Nanobody variants against the heme-degrading monooxygenase HmoA

The target is HmoA from Streptosporangiales: MIARVWRATAAHPGQYRRVFEEEVLHDLQEVPGFRGAYLLADGPELVTLTLFDSMAAVRRFAGDGYEHEHVTPAARATLLRSDPAVRHYEVLAQADGPGG

The starting nanobody, numbered sequentially rather than by an antibody scheme: QLQLVESGGGLVQAGGSLRLSCTASGFGLRSGWFRQGPGKEREFVASIYKYGGSTYYADSVKGRFTISRDNAKNTLYLQMNSLKSEDTAVYYCATAGGGYGRGRYPENVDYWGKGTRVTVSS

The predicted pose of the binder on its target:
Amino acid sequence: MIARVWRATAAHPGQYRRVFEEEVLHDLQEVPGFRGAYLLADGPELVTLTLFDSMAAVRRFAGDGYEHEHVTPAARATLLRSDPAVRHYEVLAQADGPGG
Amino acid sequence: QLQLVESGGGLVQAGGSLRLSCTASGFGLRSGWFRQGPGKEREFVASIYKYGGSTYYADSVKGRFTISRDNAKNTLYLQMNSLKSEDTAVYYCATAGGGYGRGRYPENVDYWGKGTRVTVSS
């Protein structure tokens, strides 16, 4: 399992959340091997955490440019800045919480 | 850099049919067709997802146009039936990776073809 991690800063995280839900989540649902996604915030600091079965699944989503950010004009308009590089991590351990 | 090559455009009478083709070395997660009529902005026509084959259509073409793909030939098709004069436009093949929504917006496209002209006469 692979965790794809992207970082950004937004003055109003809720504006980015709407773009994420409308543009990013819909695309993710069309990718074989997509397992889950989280949009995280600490004040203005944002992290997207997206889980895939494999790097092949990541490439099905992001293509050959998978190490670079995918930021639409609508998303850019909600951000102060973003990391142009996307990090990928092997998930070495995981557990589900009780009761879902 | 990807190159997308459209074909199949031409002159057709209203009520007629045309099939557009787009060949590329590869398509991203979403691929589709946009069009630009005289004096108008480029508008969404149809899109298809690479793996699941989910399709989306502009309301103005729904029921008349069908998007499809042939993975073996790396080819995207637009079957256009019951053509109307308002369908006259330059038609552009388009493709994008993920993170750009359902492919409705021209600004979310990664690669464009050069376009093929469709003229519908009355």

Every structure and binding outcome here comes from computation, not measurement.

The first variant changes G to E at position 97 and G to A at position 99, and predicted binding is stronger. The pose shifts, and the backbone at 99 trades a hydrogen bond to target D27 for one to the backbone of target F61. E97, like the glycine, only grazes the target. Binder R30 moves its salt bridge from target D27 to E30, while binder L29 leaves target D27 and V31 for R60. Neither mutation can be credited alone, and both are carried forward.

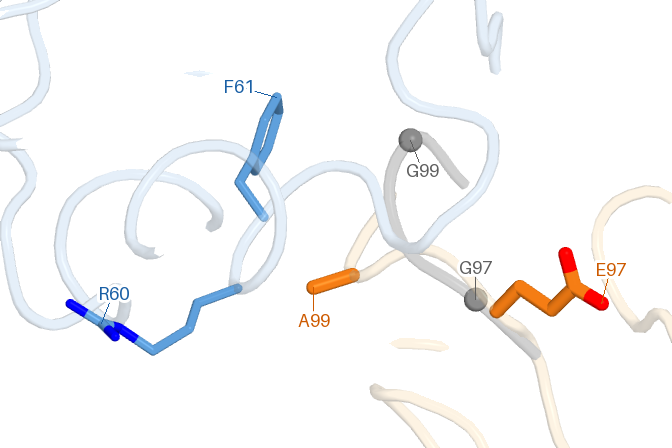
G to E at 97 and G to A at 99 near target R60 and F61, with the old binder laid onto the new pose, old side chains gray, new ones orange and target residues blue. Only one of the repeated predictions is pictured each time, with dashes for its possible hydrogen bonds; a bond that most other predictions lack is treated as absent in the text.

With R to M at position 30 and R to G at position 104, the modelled interface deteriorates sharply. The arginines form salt bridges with target E30 and E23, respectively, both helical residues. Neutral replacements cannot pair with these acids, which may be why no reliable pose emerges.

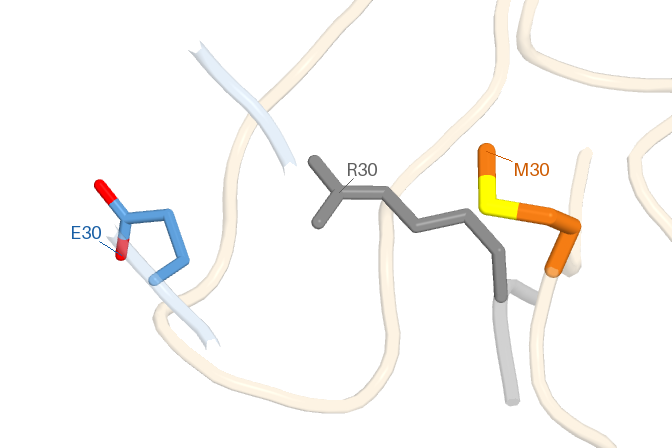
R to M at 30, beside target E30.

Changing G to T at position 98 and G to N at position 101 is computed to be highly unfavorable. Binder G98 lightly touches target F61 and A62, and the G101 backbone hydrogen-bonds to target D27. The variant cannot be placed with confidence, perhaps because the loop needs glycine's small size or flexibility.

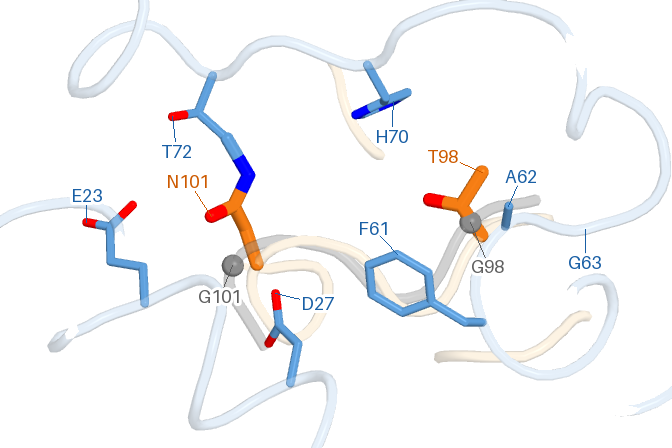
G to T at 98 and G to N at 101, among target E23, D27, F61 and A62.

Pairing G to Y at position 98 with G to N at position 101 makes predicted binding much weaker. Again, no dependable pose replaces the glycines' contacts. The shared asparagine is a natural suspect, although position 98 might reject both threonine and tyrosine.

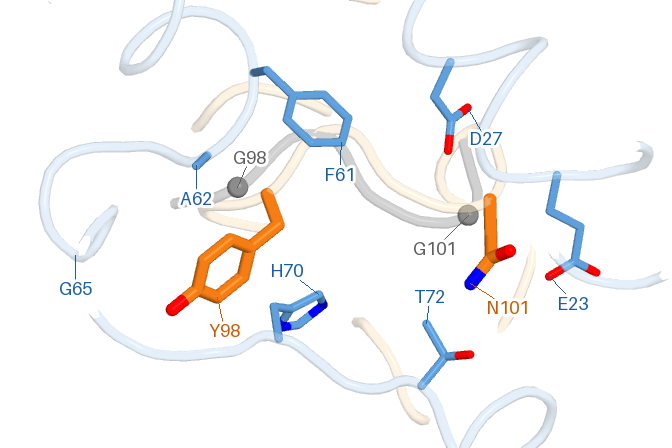
G to Y at 98 and G to N at 101, with target D27, F61, A62 and H70.

For G to S at position 101 with Y to K at position 105, the predicted effect is strongly negative. Binder Y105 hydrogen-bonds to target E23 and rests against E23, T72 and P73. Lysine lacks that broad ring, and even serine might disturb the backbone bond from 101 to target D27. The resulting pose is too uncertain to say which matters.

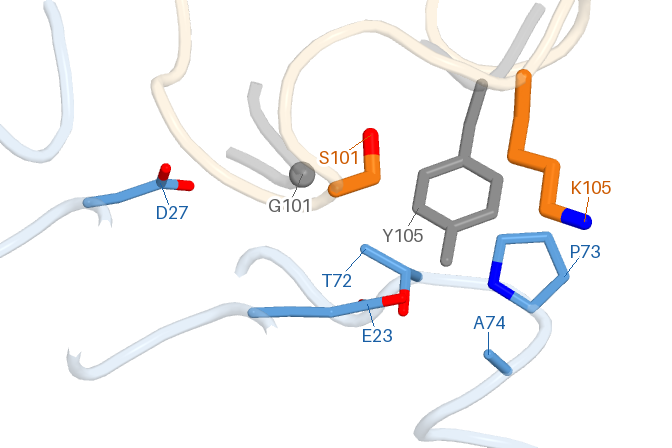
G to S at 101 and Y to K at 105, near target E23, D27, T72 and P73.

Predicted binding is far weaker after R to Y at position 30 and N to D at position 108. In the best design so far, R30 pairs with target E30 and N108 hydrogen-bonds to the backbone of target V71. The variant has no trustworthy pose; losing the salt bridge is a plausible cause, but is not isolated.

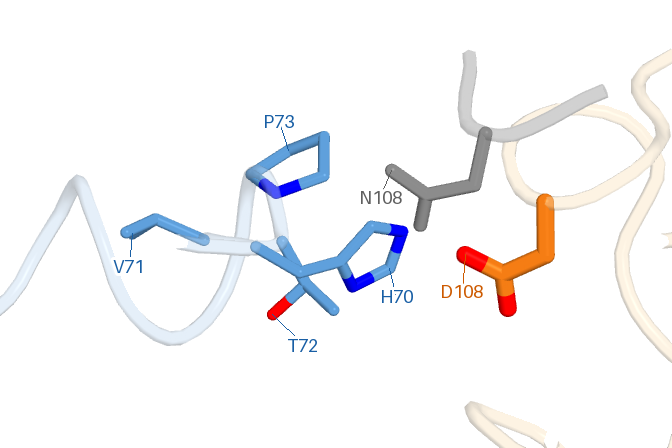
N to D at 108, alongside target H70, V71, T72 and P73.

A single mutation, Y to R at position 51, is computed to be very unfavorable. The tyrosine lies against target P32 and R60, whereas the arginine variant finds no convincing placement. Arginine probably sacrifices ring packing while bringing a positive charge close to another.

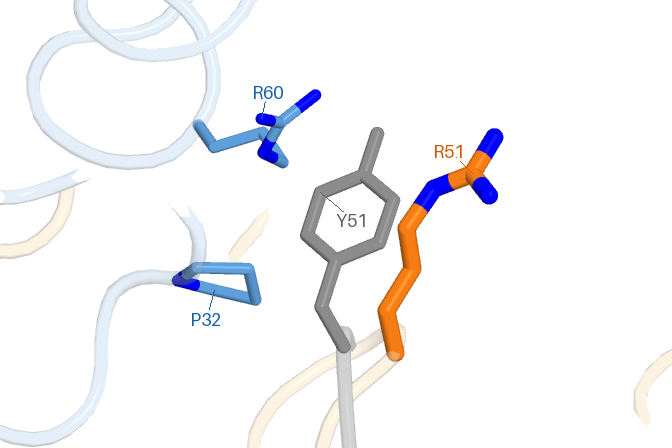
Y to R at 51 near target P32 and R60, with the variant laid onto the earlier design's pose.

With Y to L at position 100 and R to Y at position 102, the modelled interface deteriorates greatly. Binder Y100 sits against target F61, A62 and H70; leucine loses A62 but adds V24, D27 and T72. At 102, tyrosine contacts target H26 and D27 without the hydrogen bonds that R102 makes to them. Binder Y49 also loses its packing against target E30 and P32. The added contacts apparently cannot make up for these losses.

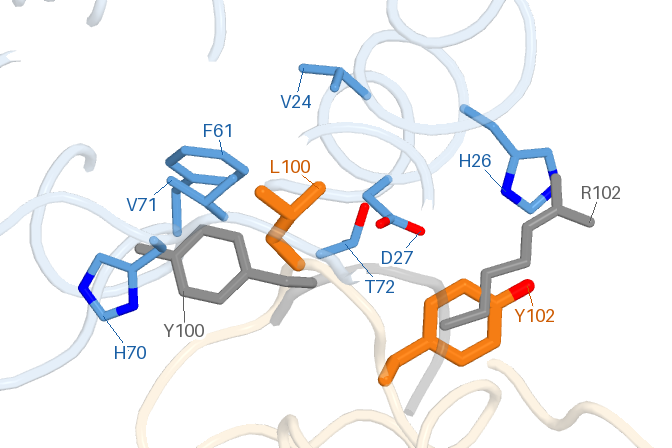
Y to L at 100 and R to Y at 102, among target V24, H26, D27, F61 and H70.

On its own, Y to R at position 105 has a strongly negative predicted effect. Arginine could in principle pair with target E23, yet no reliable pose results. This suggests that the tyrosine's fit against target E23, T72 and P73 matters more than opposite charge.

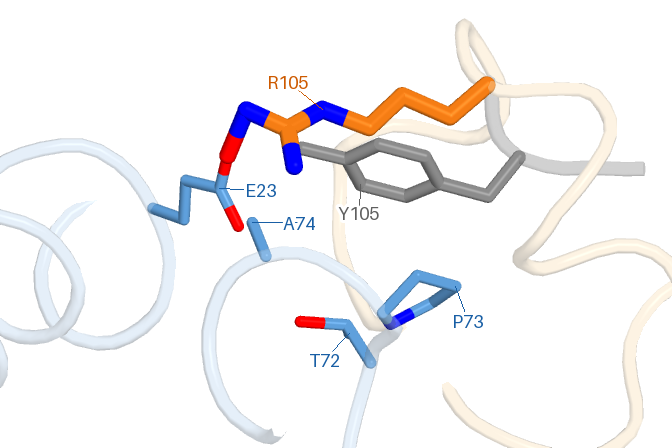
Y to R at 105, with target E23, T72, P73 and A74.

Next come Y to K at position 49 and G to K at position 101, and predicted binding is much weaker. Binder Y49 covers target E30, V31 and P32 and hydrogen-bonds to the backbone of target R60. The new pose is uncertain, but lysine is probably a poor substitute both for this ring and for the glycine beside target D27.

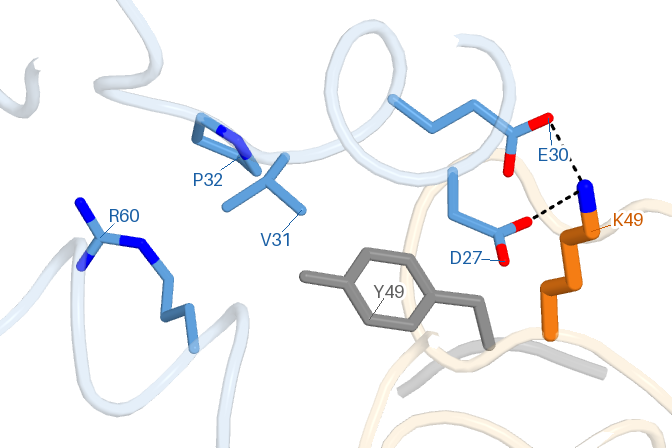
Y to K at 49, near target E30, V31, P32 and R60.

The combination of Y to L at position 51 and Y to P at position 105 is computed to be highly unfavorable. It removes one ring from target P32 and R60 and another from target E23, T72 and P73, leaving no credible pose. Proline may also distort the loop.

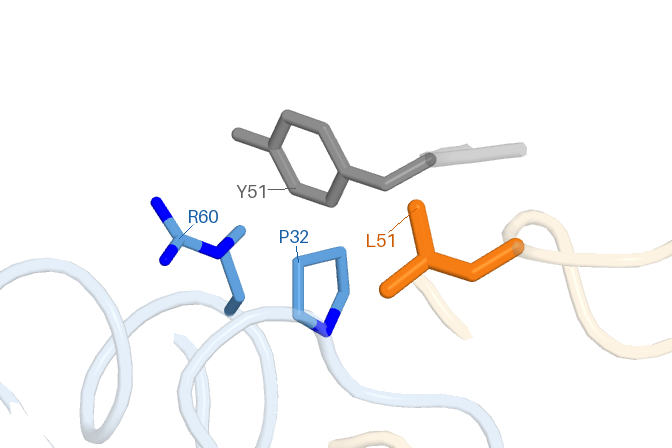
Y to L at 51, beside target P32 and R60.

With G to T at position 52, the modelled interface improves. The glycine has no consistent target contact, while threonine nestles against target P32. Its short, branched side chain seems to extend the patch that binder Y49 and Y51 form around this proline. This becomes the best design so far.

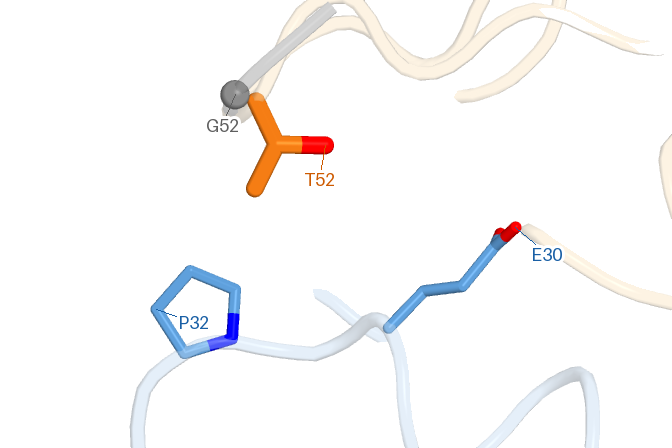
G to T at 52, beside target E30 and P32.

From there, T to D at position 52 and E to F at position 107 make predicted binding far weaker. The old residues rest on target P32 and P73, respectively, and the variant has no dependable pose. Aspartate may be ill suited to a nonpolar ring near acidic target E30, though the bulky phenylalanine could also be responsible.

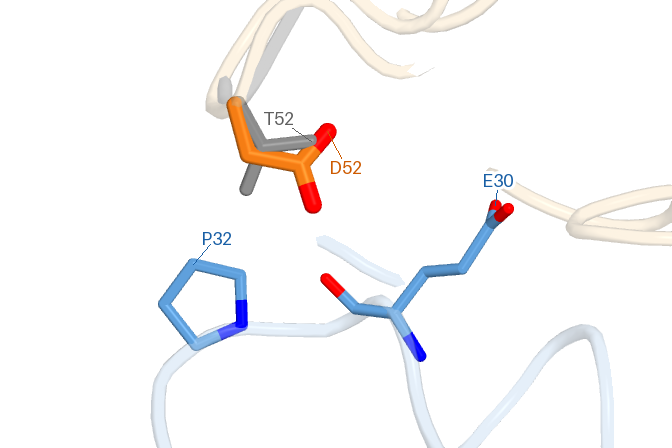
T to D at 52 near target E30 and P32, with the variant laid onto the earlier design's pose.

The predicted effect of S to R at position 54 with G to F at position 101 is strongly negative. Binder S54 only brushes target E30, whereas G101 makes its backbone bond to target D27. The model cannot place this variant confidently. Crowding at 101 would fit the other substitutions there, but each comes with a second mutation.

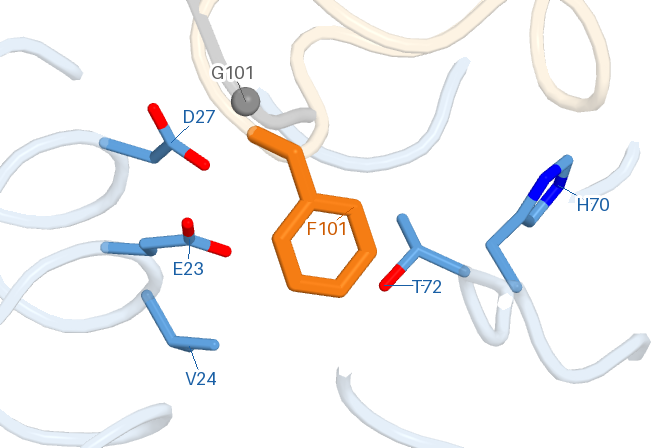
G to F at 101, among target E23, V24, D27, H70 and T72.

Changing R to Y at position 104 and Y to K at position 105 is computed to be unfavorable. K105 takes over the salt bridge to target E23 without the old ring's packing, and Y104 makes no lasting contact. The pose shifts, separating binder R30 from target E30 and binder L29 from target R60 and F61. Keeping a charge partner for target E23 appears to be insufficient.

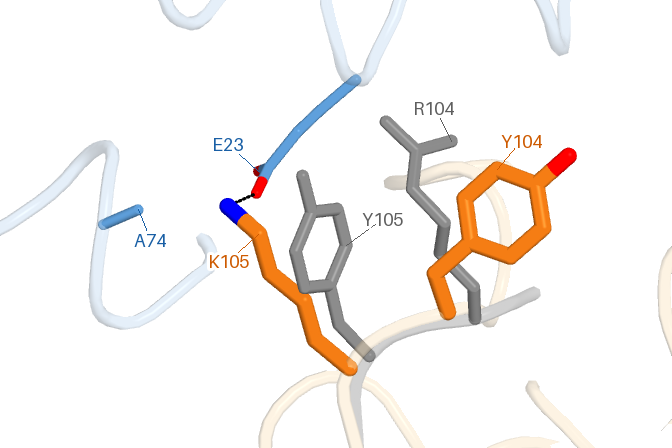
R to Y at 104 and Y to K at 105 near target E23 and A74, with the old binder laid onto the new pose.

After Y to L at position 49 and Y to N at position 100, the modelled interface deteriorates severely. L49 keeps only target E30, losing V31, P32 and the bond to the R60 backbone. N100 gives up target F61, A62 and H70 and merely skims D27 and T72. Binder T52 also leaves target P32, and binder R30 switches from target E30 to D27. The smaller side chains seem unable to span what the rings cover.

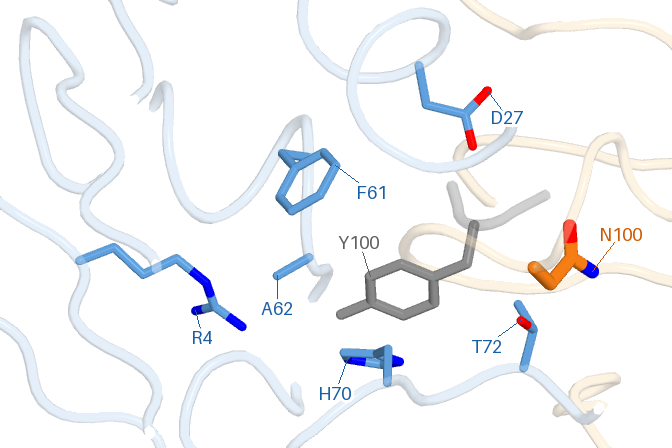
Y to N at 100, with target D27, F61, A62, H70 and T72.

With L to N at position 29 and N to D at position 108, predicted binding is stronger. L29 leans on target R60 and F61; asparagine keeps the R60 contact and hydrogen-bonds to the backbone of target R59 and R60, as suits an amide near a helix end. D108 retains a hydrogen bond to target H70 and adds packing there, while binder A99 loses its packing against target F61. Both mutations are kept, and either could supply the gain. Aspartate's acceptability here points toward the change at 30 as the trouble in its earlier pairing.

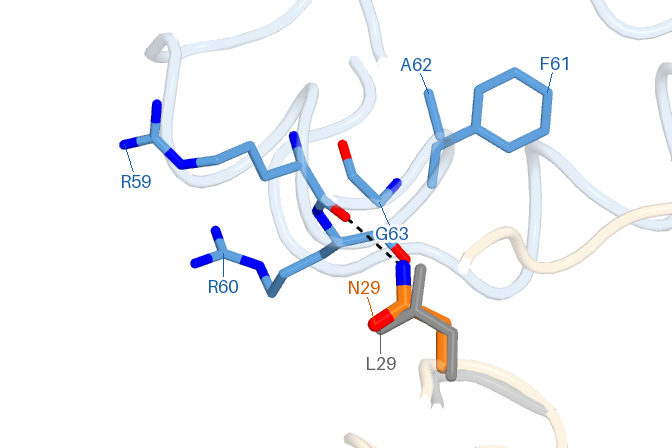
L to N at 29, near target R59, R60 and F61.

The best design overall carries N29, T52, E97, A99 and D108, and its predicted binding is far stronger than that of the start, with a confidently modelled interface: QLQLVESGGGLVQAGGSLRLSCTASGFGNRSGWFRQGPGKEREFVASIYKYTGSTYYADSVKGRFTISRDNAKNTLYLQMNSLKSEDTAVYYCATAEGAYGRGRYPEDVDYWGKGTRVTVSS

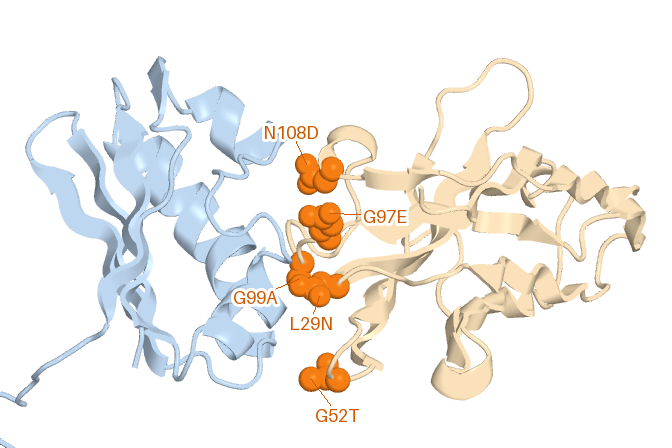
The whole final complex, with the target pale blue, the binder pale orange and side chains that differ from the start as orange spheres.

The predictions favor a binder that brings tyrosines to three target patches: positions 49 and 51 around P32 and R60, position 100 against F61, A62 and H70, and position 105 against E23, T72 and P73. Along the target's acidic helix, they favor arginines at binder positions 30 and 104 for E30 and E23, with binder G101 and R102 offering backbone hydrogen bonds to D27. Threonine at 52, against target P32, is the only gain traced to a single mutation. Alanine at 99, bonded backbone to backbone with target F61, is favored together with glutamate at 97, as is asparagine at 29 for the target's R59 and R60 backbone together with aspartate at 108 for its H70.

The predictions argue against trading the tyrosines for charged or smaller residues, most clearly at 51 and 105. On the less direct evidence of paired mutations, they also disfavor removing the arginines, enlarging the glycines at 98 and 101, and combining an acid at 52 with a bulky ring at 107.